# Design review: a three-helix minibinder against a NifU N-terminal domain protein

The target is the NIF system FeS cluster assembly NifU N-terminal domain-containing protein from Mesomycoplasma conjunctivae.

Target sequence: MQSANNLVNDETVCKTGQFYYNNYCDDAIALEIEIKNGKIVQVKTCAHGCTILKSAANLIANQILDKNLQDVKKLLSDYQKMLENQEINLDLQDLNALVNTKNHKNRLVCATLFSVAIREKIKEFEDG

Starting binder sequence: MNKKLEALMALVRRAQERLERGEIDENFLAALSIAYDDVVDEAEEDDGGDGEFIRRILRPLRYLLDRLIYEYRRRRRRRRQ

The predicted pose of the binder on its target:
């Protein structure tokens, strides 16, 4: 049974996507976003690596769908603050499961890789 | 501590709802298991750790998480048949 909430491992993105890496483990993430009328209308991802990376990617992708870019930037900013401060933010809902990743070596990097990739894709859209 | 436990309990409840709707996310279940372990570690590190608190709250929550993981795996196997 396939879940609409599992947006990881899109075949096309896995074959042709631009991958973002970190240097501490085998984590790799690629993504494509589609923006219409200033809103994210589609997110496709391919993630290889740890559970934290895959969880963050899927959870963020689900929460940014149908949001305008300003709200997406706020969500990513709030997420980064939650990770750094290790404090629950109720607006982040399921992402709060990741609140203590800073306590674990290299897991903070896993938790932030997808958000970095999203920010770069948004910047590319806005610059282009 | 109490805010993180409350958040974890809400997250587990949402996982149950998703299982009932057939919208299971194995990455989310894995994240919940990690979050649970983090809450246990913080409770054990707290100088005022309370065995009653652990027995009344954390153990039943562990059992519920294990049941959700079992149900996910069972449903995954049935789809492969």
């Amino acid at each position: 049974m396939q879940s609409a909430n599992n947006l990881v491992n899109d075949e096309t993105v896995c074959k042709t996507g631009q991958f973002y890496y970190n240097n501490y483990c085998d984590d790799a993430i690629a993504l494509e976003i589609e923006i219409k009328n200033g809103k994210i209308v589609q997110v496709k991802t391919c993630a290889h690596g740890c559970t934290i990376l895959k969880s963050a990617a899927n959870l963020i992708a689900n929460q940014i769908l149908d949001k305008n870019l300003q709200d997406v930037k706020k969500l990513l900013s709030d997420y980064q603050k939650m990770l750094e401060n290790q404090e629950i933010n109720l607006d982040l809902q399921d992402l709060n499961a990741l609140v203590n990743t800073k306590n674990h070596k290299n897991r903070l990097v896993c938790a932030t890789l997808f958000s970095v990739a999203i920010r770069e894709k948004i910047k590319e859209f806005e610059d282009g | 501590m109490n805010k993180k436990l409350e958040a974890l309990m809400a997250l587990v409840r949402r996982a149950q709802e998703r299982l009932e709707r057939g919208e299971i996310d194995e990455n989310f279940l894995a994240a919940l298991s990690i979050a649970y372990d983090d809450v246990v570690d913080e409770a054990e590190e707290d100088d005022g750790g309370d065995g009653e608190f652990i027995r009344r709250i954390l153990r039943p929550l562990r059992y519920l998480l294990d049941r959700l993981i079992y149900e996910y795996r069972r449903r995954r196997r049935r789809r492969r048949q």

Every structure, contact, gain, loss and neutral result below is a computational estimate; none was measured.

## The first loop and the inner face of helix 2

The starting design served as the first template, the template being the best design so far. Round 1 made one mutation, D to N at position 25, in the loop between the binder's helices 1 and 2. Its predicted consequence for complex formation with the target was a loss, and the template stayed as it was. D25 had hydrogen-bonded to the target's N58; with N25, the prediction no longer settled on a definite placement against the target. The contacts do not explain this well. Asparagine is about the same size and also polar, so the missing negative charge is the main difference, and only a possible cause.

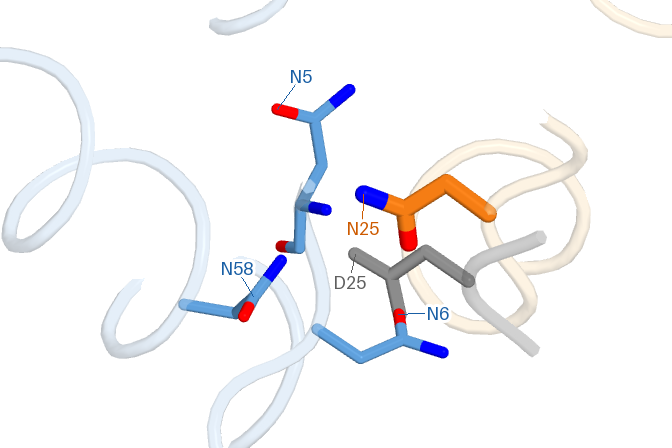
D25N in the binder's first loop, with the old side chain in gray, the new one in orange and the target's N5, N6 and N58 in blue. Throughout, dashed lines are the polar contacts of just the one model drawn; the text follows the consensus of the predictions, so the two can differ.

Round 2 combined three mutations: E to Q at position 23 in the same loop, and I to W at 34 and D to M at 38, both on helix 2. Together they likely disfavored complex formation, and the template was kept. Before the change, E23 sat only lightly against the target's S3 and N5, I34 packed on I52, and D38 packed on N100 and H104 and hydrogen-bonded to H104. Afterwards none of the three had a reliable predicted position at the interface. Tryptophan is much bulkier than isoleucine and may have crowded its site, but the round cannot separate the three.

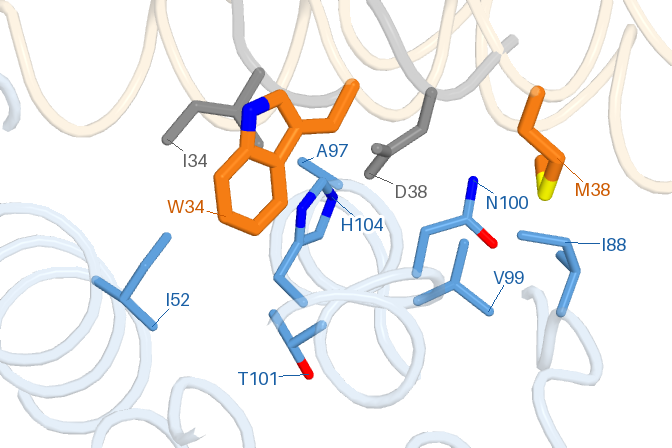
I34W and D38M on helix 2, near the target's I52, I88, A97, V99, N100, T101 and H104.

Round 3 carried K to R at position 4 on helix 1, D to N at 25 again, and A to E at 35 on helix 2. The flag on this set was a possible affinity loss, so the template did not change. K4 had packed on the target's I88, V99 and N100, with side-chain hydrogen bonds to N100 and to the backbone of Q86. D25 had bonded to N58, and A35 had packed on A97. The new interface was too uncertain to read. A large, charged glutamate is a plausible misfit against A97, though D25N had already scored as a loss alone and the shares cannot be divided.

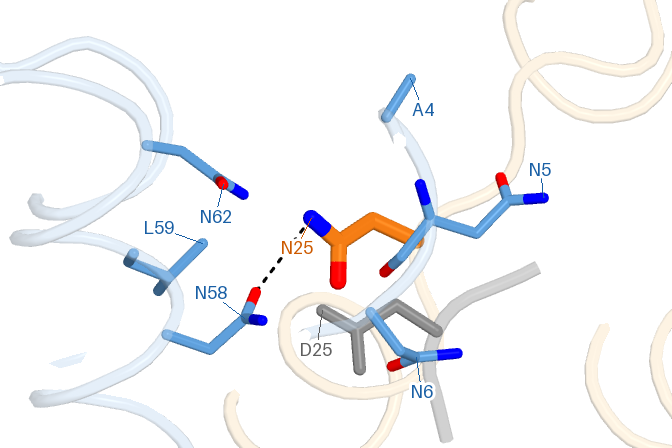
D25N, here made alongside K4R and A35E, with the target's A4, N5, N6, N58, L59 and N62.

Round 4 made a single mutation, A to E at position 31 on helix 2. On this prediction, it would make binding weaker, and the template held. A31 had made only light contact with the target's T51, S55, A97 and L98, and E31 gave no dependable placement. The likely reason is that glutamate brings both bulk and charge to a close-fitting spot partly lined by nonpolar side chains.

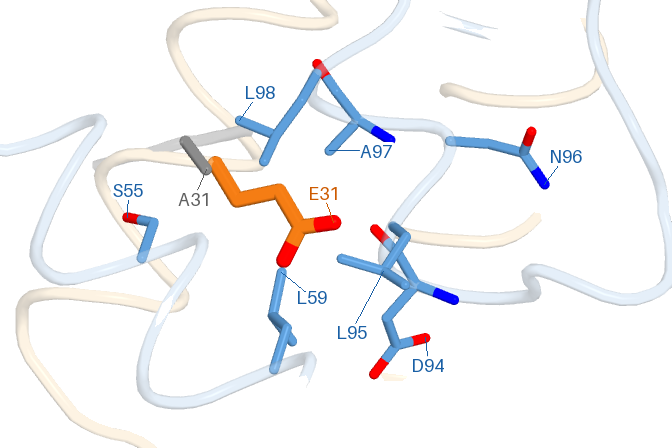
A31E laid onto the earlier design's pose, beside the target's S55, L59, D94, L95, N96, A97 and L98.

## Helix 1 and its neighbors on helix 2

Round 5 changed L to M at position 11, on helix 1. After it, the binder was predicted to bind much more tightly, and L11M was carried forward into a new template. Residue 11 packed on the target's D94 and A97 both before and after. The pose around it shifted: R14 now packed on D94 and N27 on N58, while A30 lost its packing on T51 and I34 its packing on I52. Methionine is also nonpolar but more flexible, which may have eased the shift. The contacts alone do not account for so large a gain.

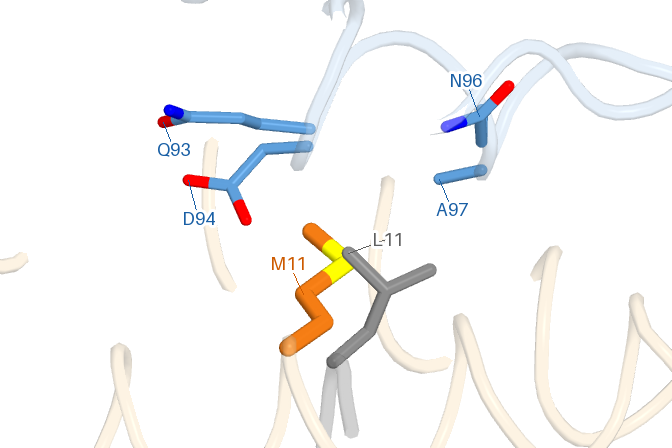
L11M on helix 1, with the target's Q93, D94, N96 and A97.

Round 6 tried D to L at 25, A to F at 31 and D to L at 38 on the L11M template. The predicted consequence for complex formation was a large loss, and the template was unchanged. D25 had hydrogen-bonded to the target's N58, A31 had lightly touched S55, L59 and A97, and D38 had packed on N100. All three replacements were left without a trustworthy position. Phenylalanine is far larger than alanine and may not have fitted at 31, but three mutations at once leave the cause open.

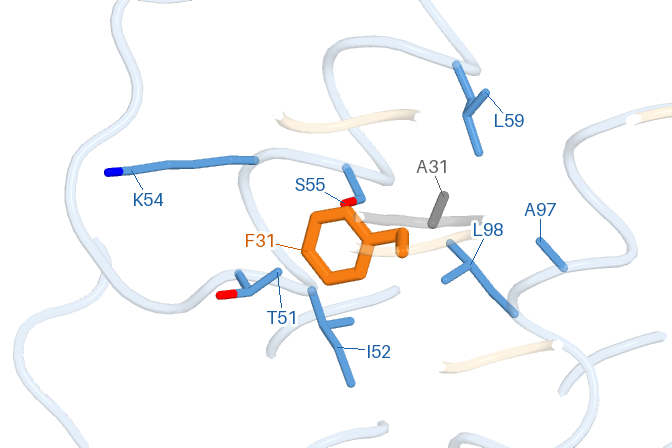
A31F laid onto the earlier design's pose, with the target's T51, I52, K54, S55, L59, A97 and L98.

Round 7 was K to N at position 4, near the start of helix 1. It likely disfavored complex formation strongly, and was not kept. K4 had packed on the target's I88 and V99 and hydrogen-bonded to N100; N4 kept only a faint contact with I88. Elsewhere M11 gained packing on N96, but R14 lost its packing on D94, N27 its packing on N58, and E42 its hydrogen bond to N100. The shorter asparagine probably cannot cover the nonpolar I88 and V99 as lysine's long chain did.

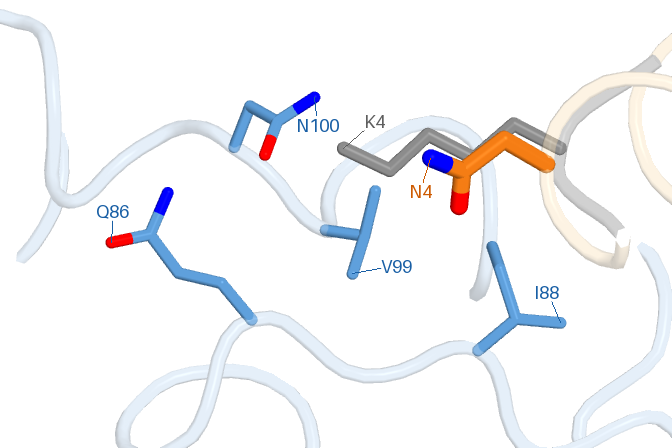
K4N on helix 1, with the target's Q86, I88, V99 and N100.

Round 8 combined R to H at 18 on helix 1 with F to K at 28 and D to E at 38 on helix 2. The flag here was a probable and large affinity loss, so the template stood. R18 had formed a salt bridge with the target's D94, F28 had packed on L59 and D94, and D38 had packed on N100. No confident arrangement replaced these contacts. Trading an aromatic ring for a charged lysine beside L59 is one plausible problem, though nothing in this round isolates it.

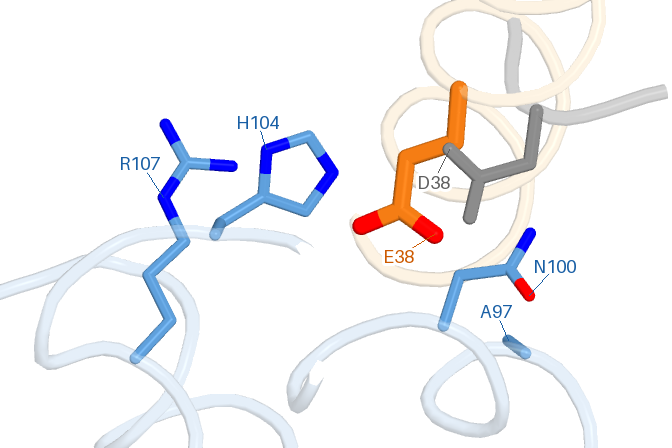
D38E on helix 2, near the target's A97, N100, H104 and R107.

## From the first loop to helix 3

Round 9 tested D to L at position 25 by itself. On this prediction, it would make binding no different, and the template was retained. The hydrogen bond from D25 to the target's N58 disappeared, and L25 found no lasting partner. The pose shifted as well: K4 gained a side-chain hydrogen bond to the backbone of Q86 and M11 gained packing on N96, while R14 lost packing on D94 and N27 on N58. The gains may have offset the losses, leaving the loop's hydrogen bond dispensable in this template.

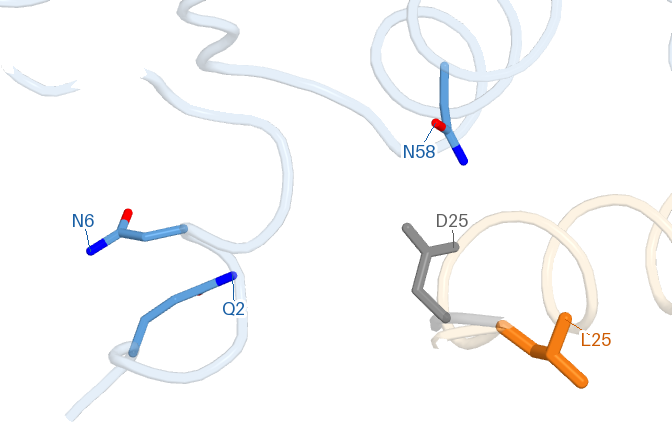
D25L in the first loop, with the target's Q2, N6 and N58.

Round 10 moved to helix 3, with Y to Q at position 72. With this mutation the binder was predicted to bind more tightly, and Y72Q joined L11M in the template. Neither the tyrosine nor the glutamine held a steady contact with the target. In the shifted pose, M11 packed on the target's N96, A30 on T51 and I34 on R107, while R14 lost packing on D94 and N27 on N58. Any effect of position 72 therefore appears indirect, and the contacts do not say how it arises.

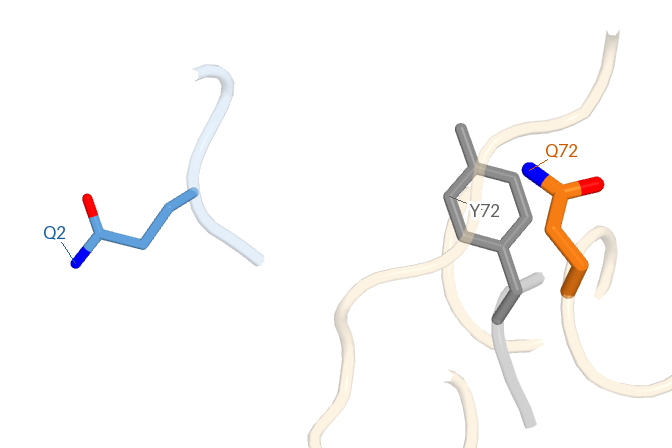
Y72Q on helix 3, with the target's Q2.

## The polar contacts around D94, N58 and N100

Round 11 brought together E to D at 23 in the first loop, and L to F at 32 and E to K at 42 on helix 2. The predicted consequence for complex formation was a large loss, and none of the three was kept. E23 had brushed the target's M1 and N5, L32 had lightly met A97, and E42 had hydrogen-bonded to N100. The prediction gave no firm placement to any replacement. Lysine reverses the charge at 42, which may have mattered, but the three effects cannot be pulled apart.

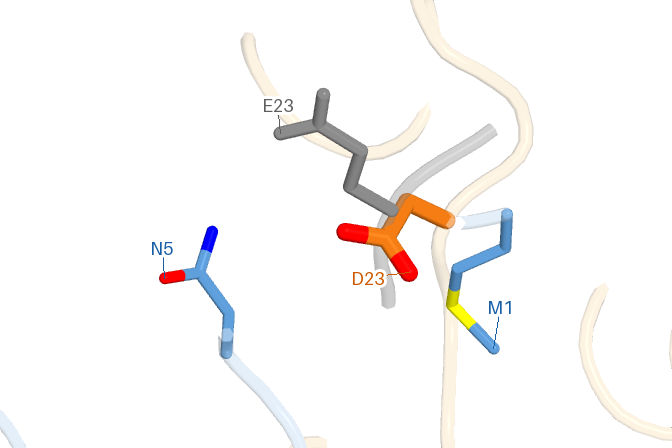
E23D laid onto the earlier design's pose, with the target's M1 and N5.

Round 12 combined R to Y at 18 on helix 1 with N to E at 27 and E to L at 42 on helix 2. This set likely disfavored complex formation by a wide margin, and the template remained. R18 had made a salt bridge with the target's D94, N27 had packed on K54 and S55, and E42 had hydrogen-bonded to N100. None of the three replacements could be placed reliably. Tyrosine cannot supply the positive charge that faced D94, a likely contributor but not a proven one.

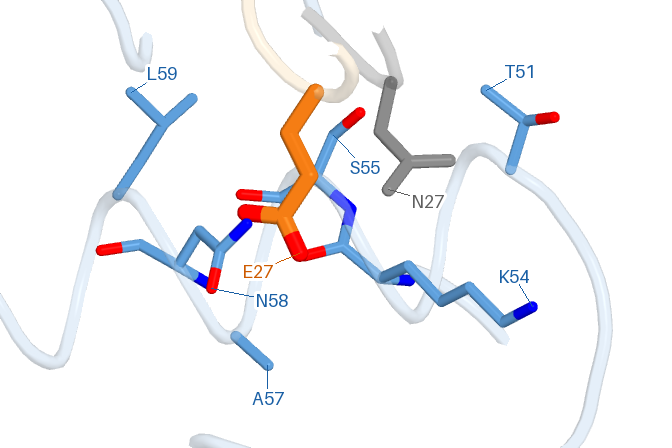
N27E laid onto the earlier design's pose, with the target's T51, K54, S55, A57, N58 and L59.

Round 13 changed K to M at 4, D to N at 25 and E to Q at 42. The flag was again a possible affinity loss, and a large one; the template did not move. Here the new contacts could be followed. M4 still packed on the target's I88 and V99 but lost the hydrogen bond to N100. N25 lost N58 and only grazed N6, Q42 lost its bond to N100, and I34 lost its packing on R107. Losing three polar links together may explain the drop, without showing which mattered most.

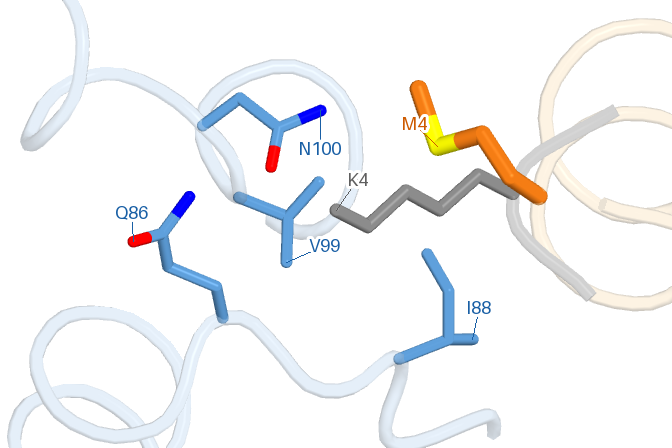
K4M on helix 1, with the target's Q86, I88, V99 and N100.

## The aromatic position on helix 2 and the I88 patch

Round 14 made F to K at position 28 alone. On this prediction, it would make binding much weaker, so F28 stayed. F28 had packed on the target's L59 and D94; K28 kept L59 but lost D94. A30 also lost its packing on T51, and I34 its packing on R107. A charged, non-aromatic side chain is probably a poorer partner for L59, and this time no other mutation shared the blame.

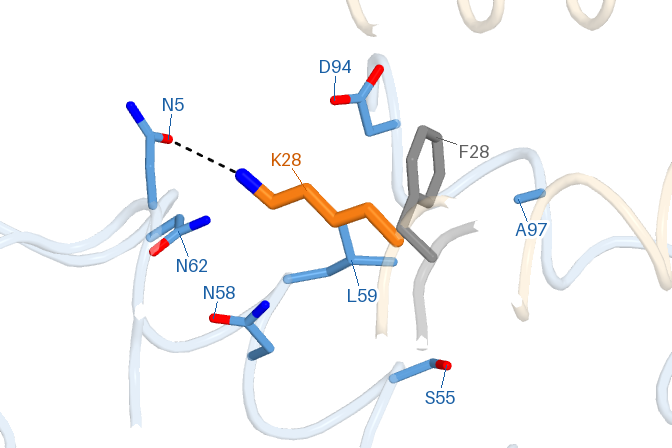
F28K on helix 2, with the target's N5, S55, N58, L59, N62, D94 and A97.

Round 15 combined K to L at 4, A to V at 7 and F to Y at 28. The set was flagged as a possible affinity gain, and all three entered the template. L4 kept the packing on the target's I88 and V99 while giving up the hydrogen bond to N100. V7 packed on I88, as A7 had, and added N96. Y28 held L59 and D94 and added a hydrogen bond to D94. In the shifted pose, N27 packed on N58, and A31 packed on L59 and made a backbone hydrogen bond to S55; M11 lost N96, A30 lost T51 and I34 lost R107. More nonpolar surface near I88 is a likely benefit, but the three shares are unknown.

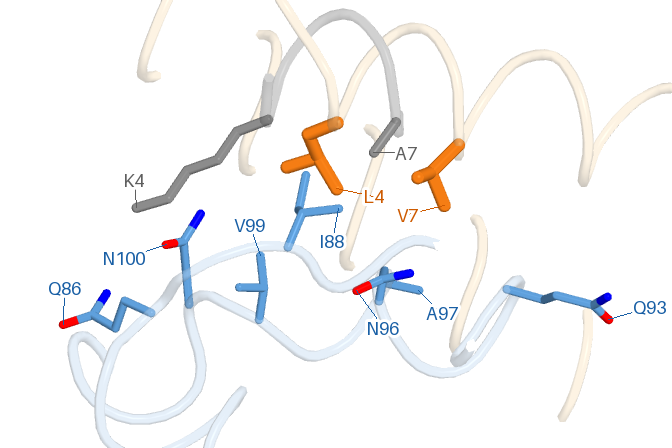
K4L and A7V on helix 1, with the target's Q86, I88, Q93, N96, A97, V99 and N100.

## The D94 salt bridge and the K54 edge

Round 16 reversed a charge on helix 1, R to E at position 14. Its predicted consequence for complex formation was a loss, and the template kept its arginine. R14 had formed a salt bridge with the target's D94, whereas E14 had no stable contact. Two negative side chains would be expected to repel each other here.

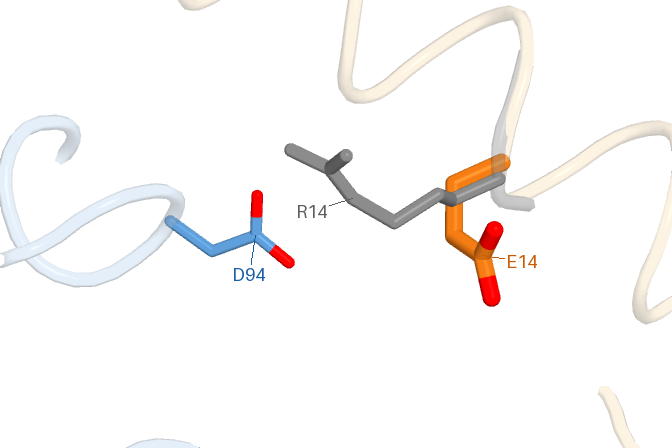
R14E on helix 1, with the target's D94.

Round 17 changed N to Y at position 27, near the start of helix 2. It likely leaves complex formation unaffected, and the template was not replaced. N27 had packed on the target's K54 and N58, with a backbone hydrogen bond to S55. Y27 kept the backbone bond and the K54 packing, lost N58, and gained packing on V8 and a hydrogen bond to K54. The exchange looks roughly even.

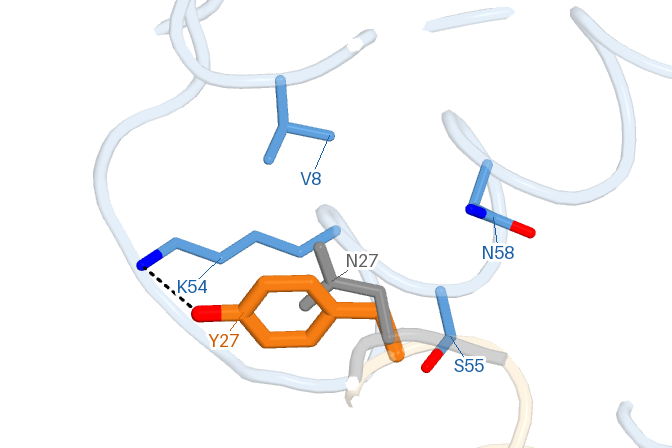
N27Y on helix 2, with the target's V8, K54, S55 and N58.

## The finished design

The best design is the template left by round 15. It carries K4L, A7V, L11M, F28Y and Y72Q, and is predicted to bind far better than the starting design, through an interface the prediction places with confidence.

Final binder sequence: MNKLLEVLMAMVRRAQERLERGEIDENYLAALSIAYDDVVDEAEEDDGGDGEFIRRILRPLRYLLDRLIYEQRRRRRRRRQ

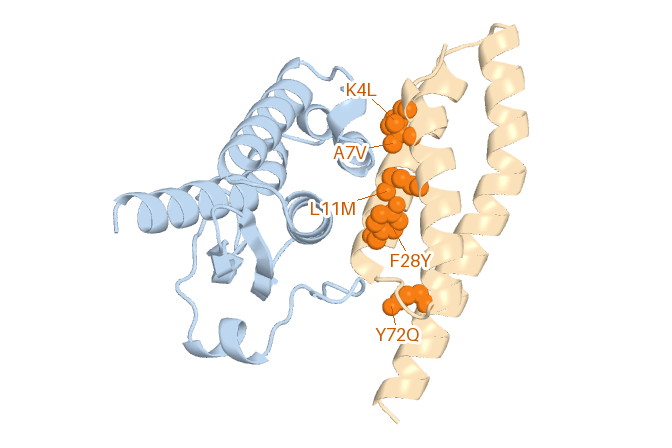
The whole final complex, with the target in pale blue, the binder in pale orange and the side chains that differ from the start as orange spheres.

## What this target wants from a binder

The predictions favor a binder that lays helices 1 and 2 against two parts of the target: the stretch from I88 to N100, and the helix carrying K54, S55, N58 and L59.

On helix 1, position 4 needs a side chain long enough to cover the target's I88 and V99. Lysine and leucine both appeared in good templates, while asparagine alone lost heavily. Valine at 7 adds nonpolar contact near I88, although its gain came jointly with two other mutations. Methionine at 11 is the best-supported single choice, even though its contacts do not explain why. Position 14 should stay positive to pair with the target's D94. Arginine at 18 is the cautious choice, since its replacements were tried only in losing combinations.

On helix 2, position 28 calls for an aromatic residue against L59. Phenylalanine served in the earlier templates and tyrosine came in with a joint gain, while lysine scored much worse alone. Position 31 favors something small: glutamate alone scored worse, and phenylalanine was in a losing set. Keeping alanine at 35, aspartate at 38 and glutamate at 42 is also prudent, though their replacements were never tested singly. Position 27 tolerated tyrosine.

The first loop is less settled. At 25, asparagine scored worse alone in the starting design, yet leucine made no difference after L11M, so the hydrogen bond to N58 seems useful but not essential. Position 72 favored glutamine over tyrosine without touching the target steadily, a reminder that residues outside the contact surface can still matter.

Above all, the predictions advise against placing negative charge opposite D94, putting lysine where an aromatic ring covers L59, or forcing bulk and charge into the tight space around A31.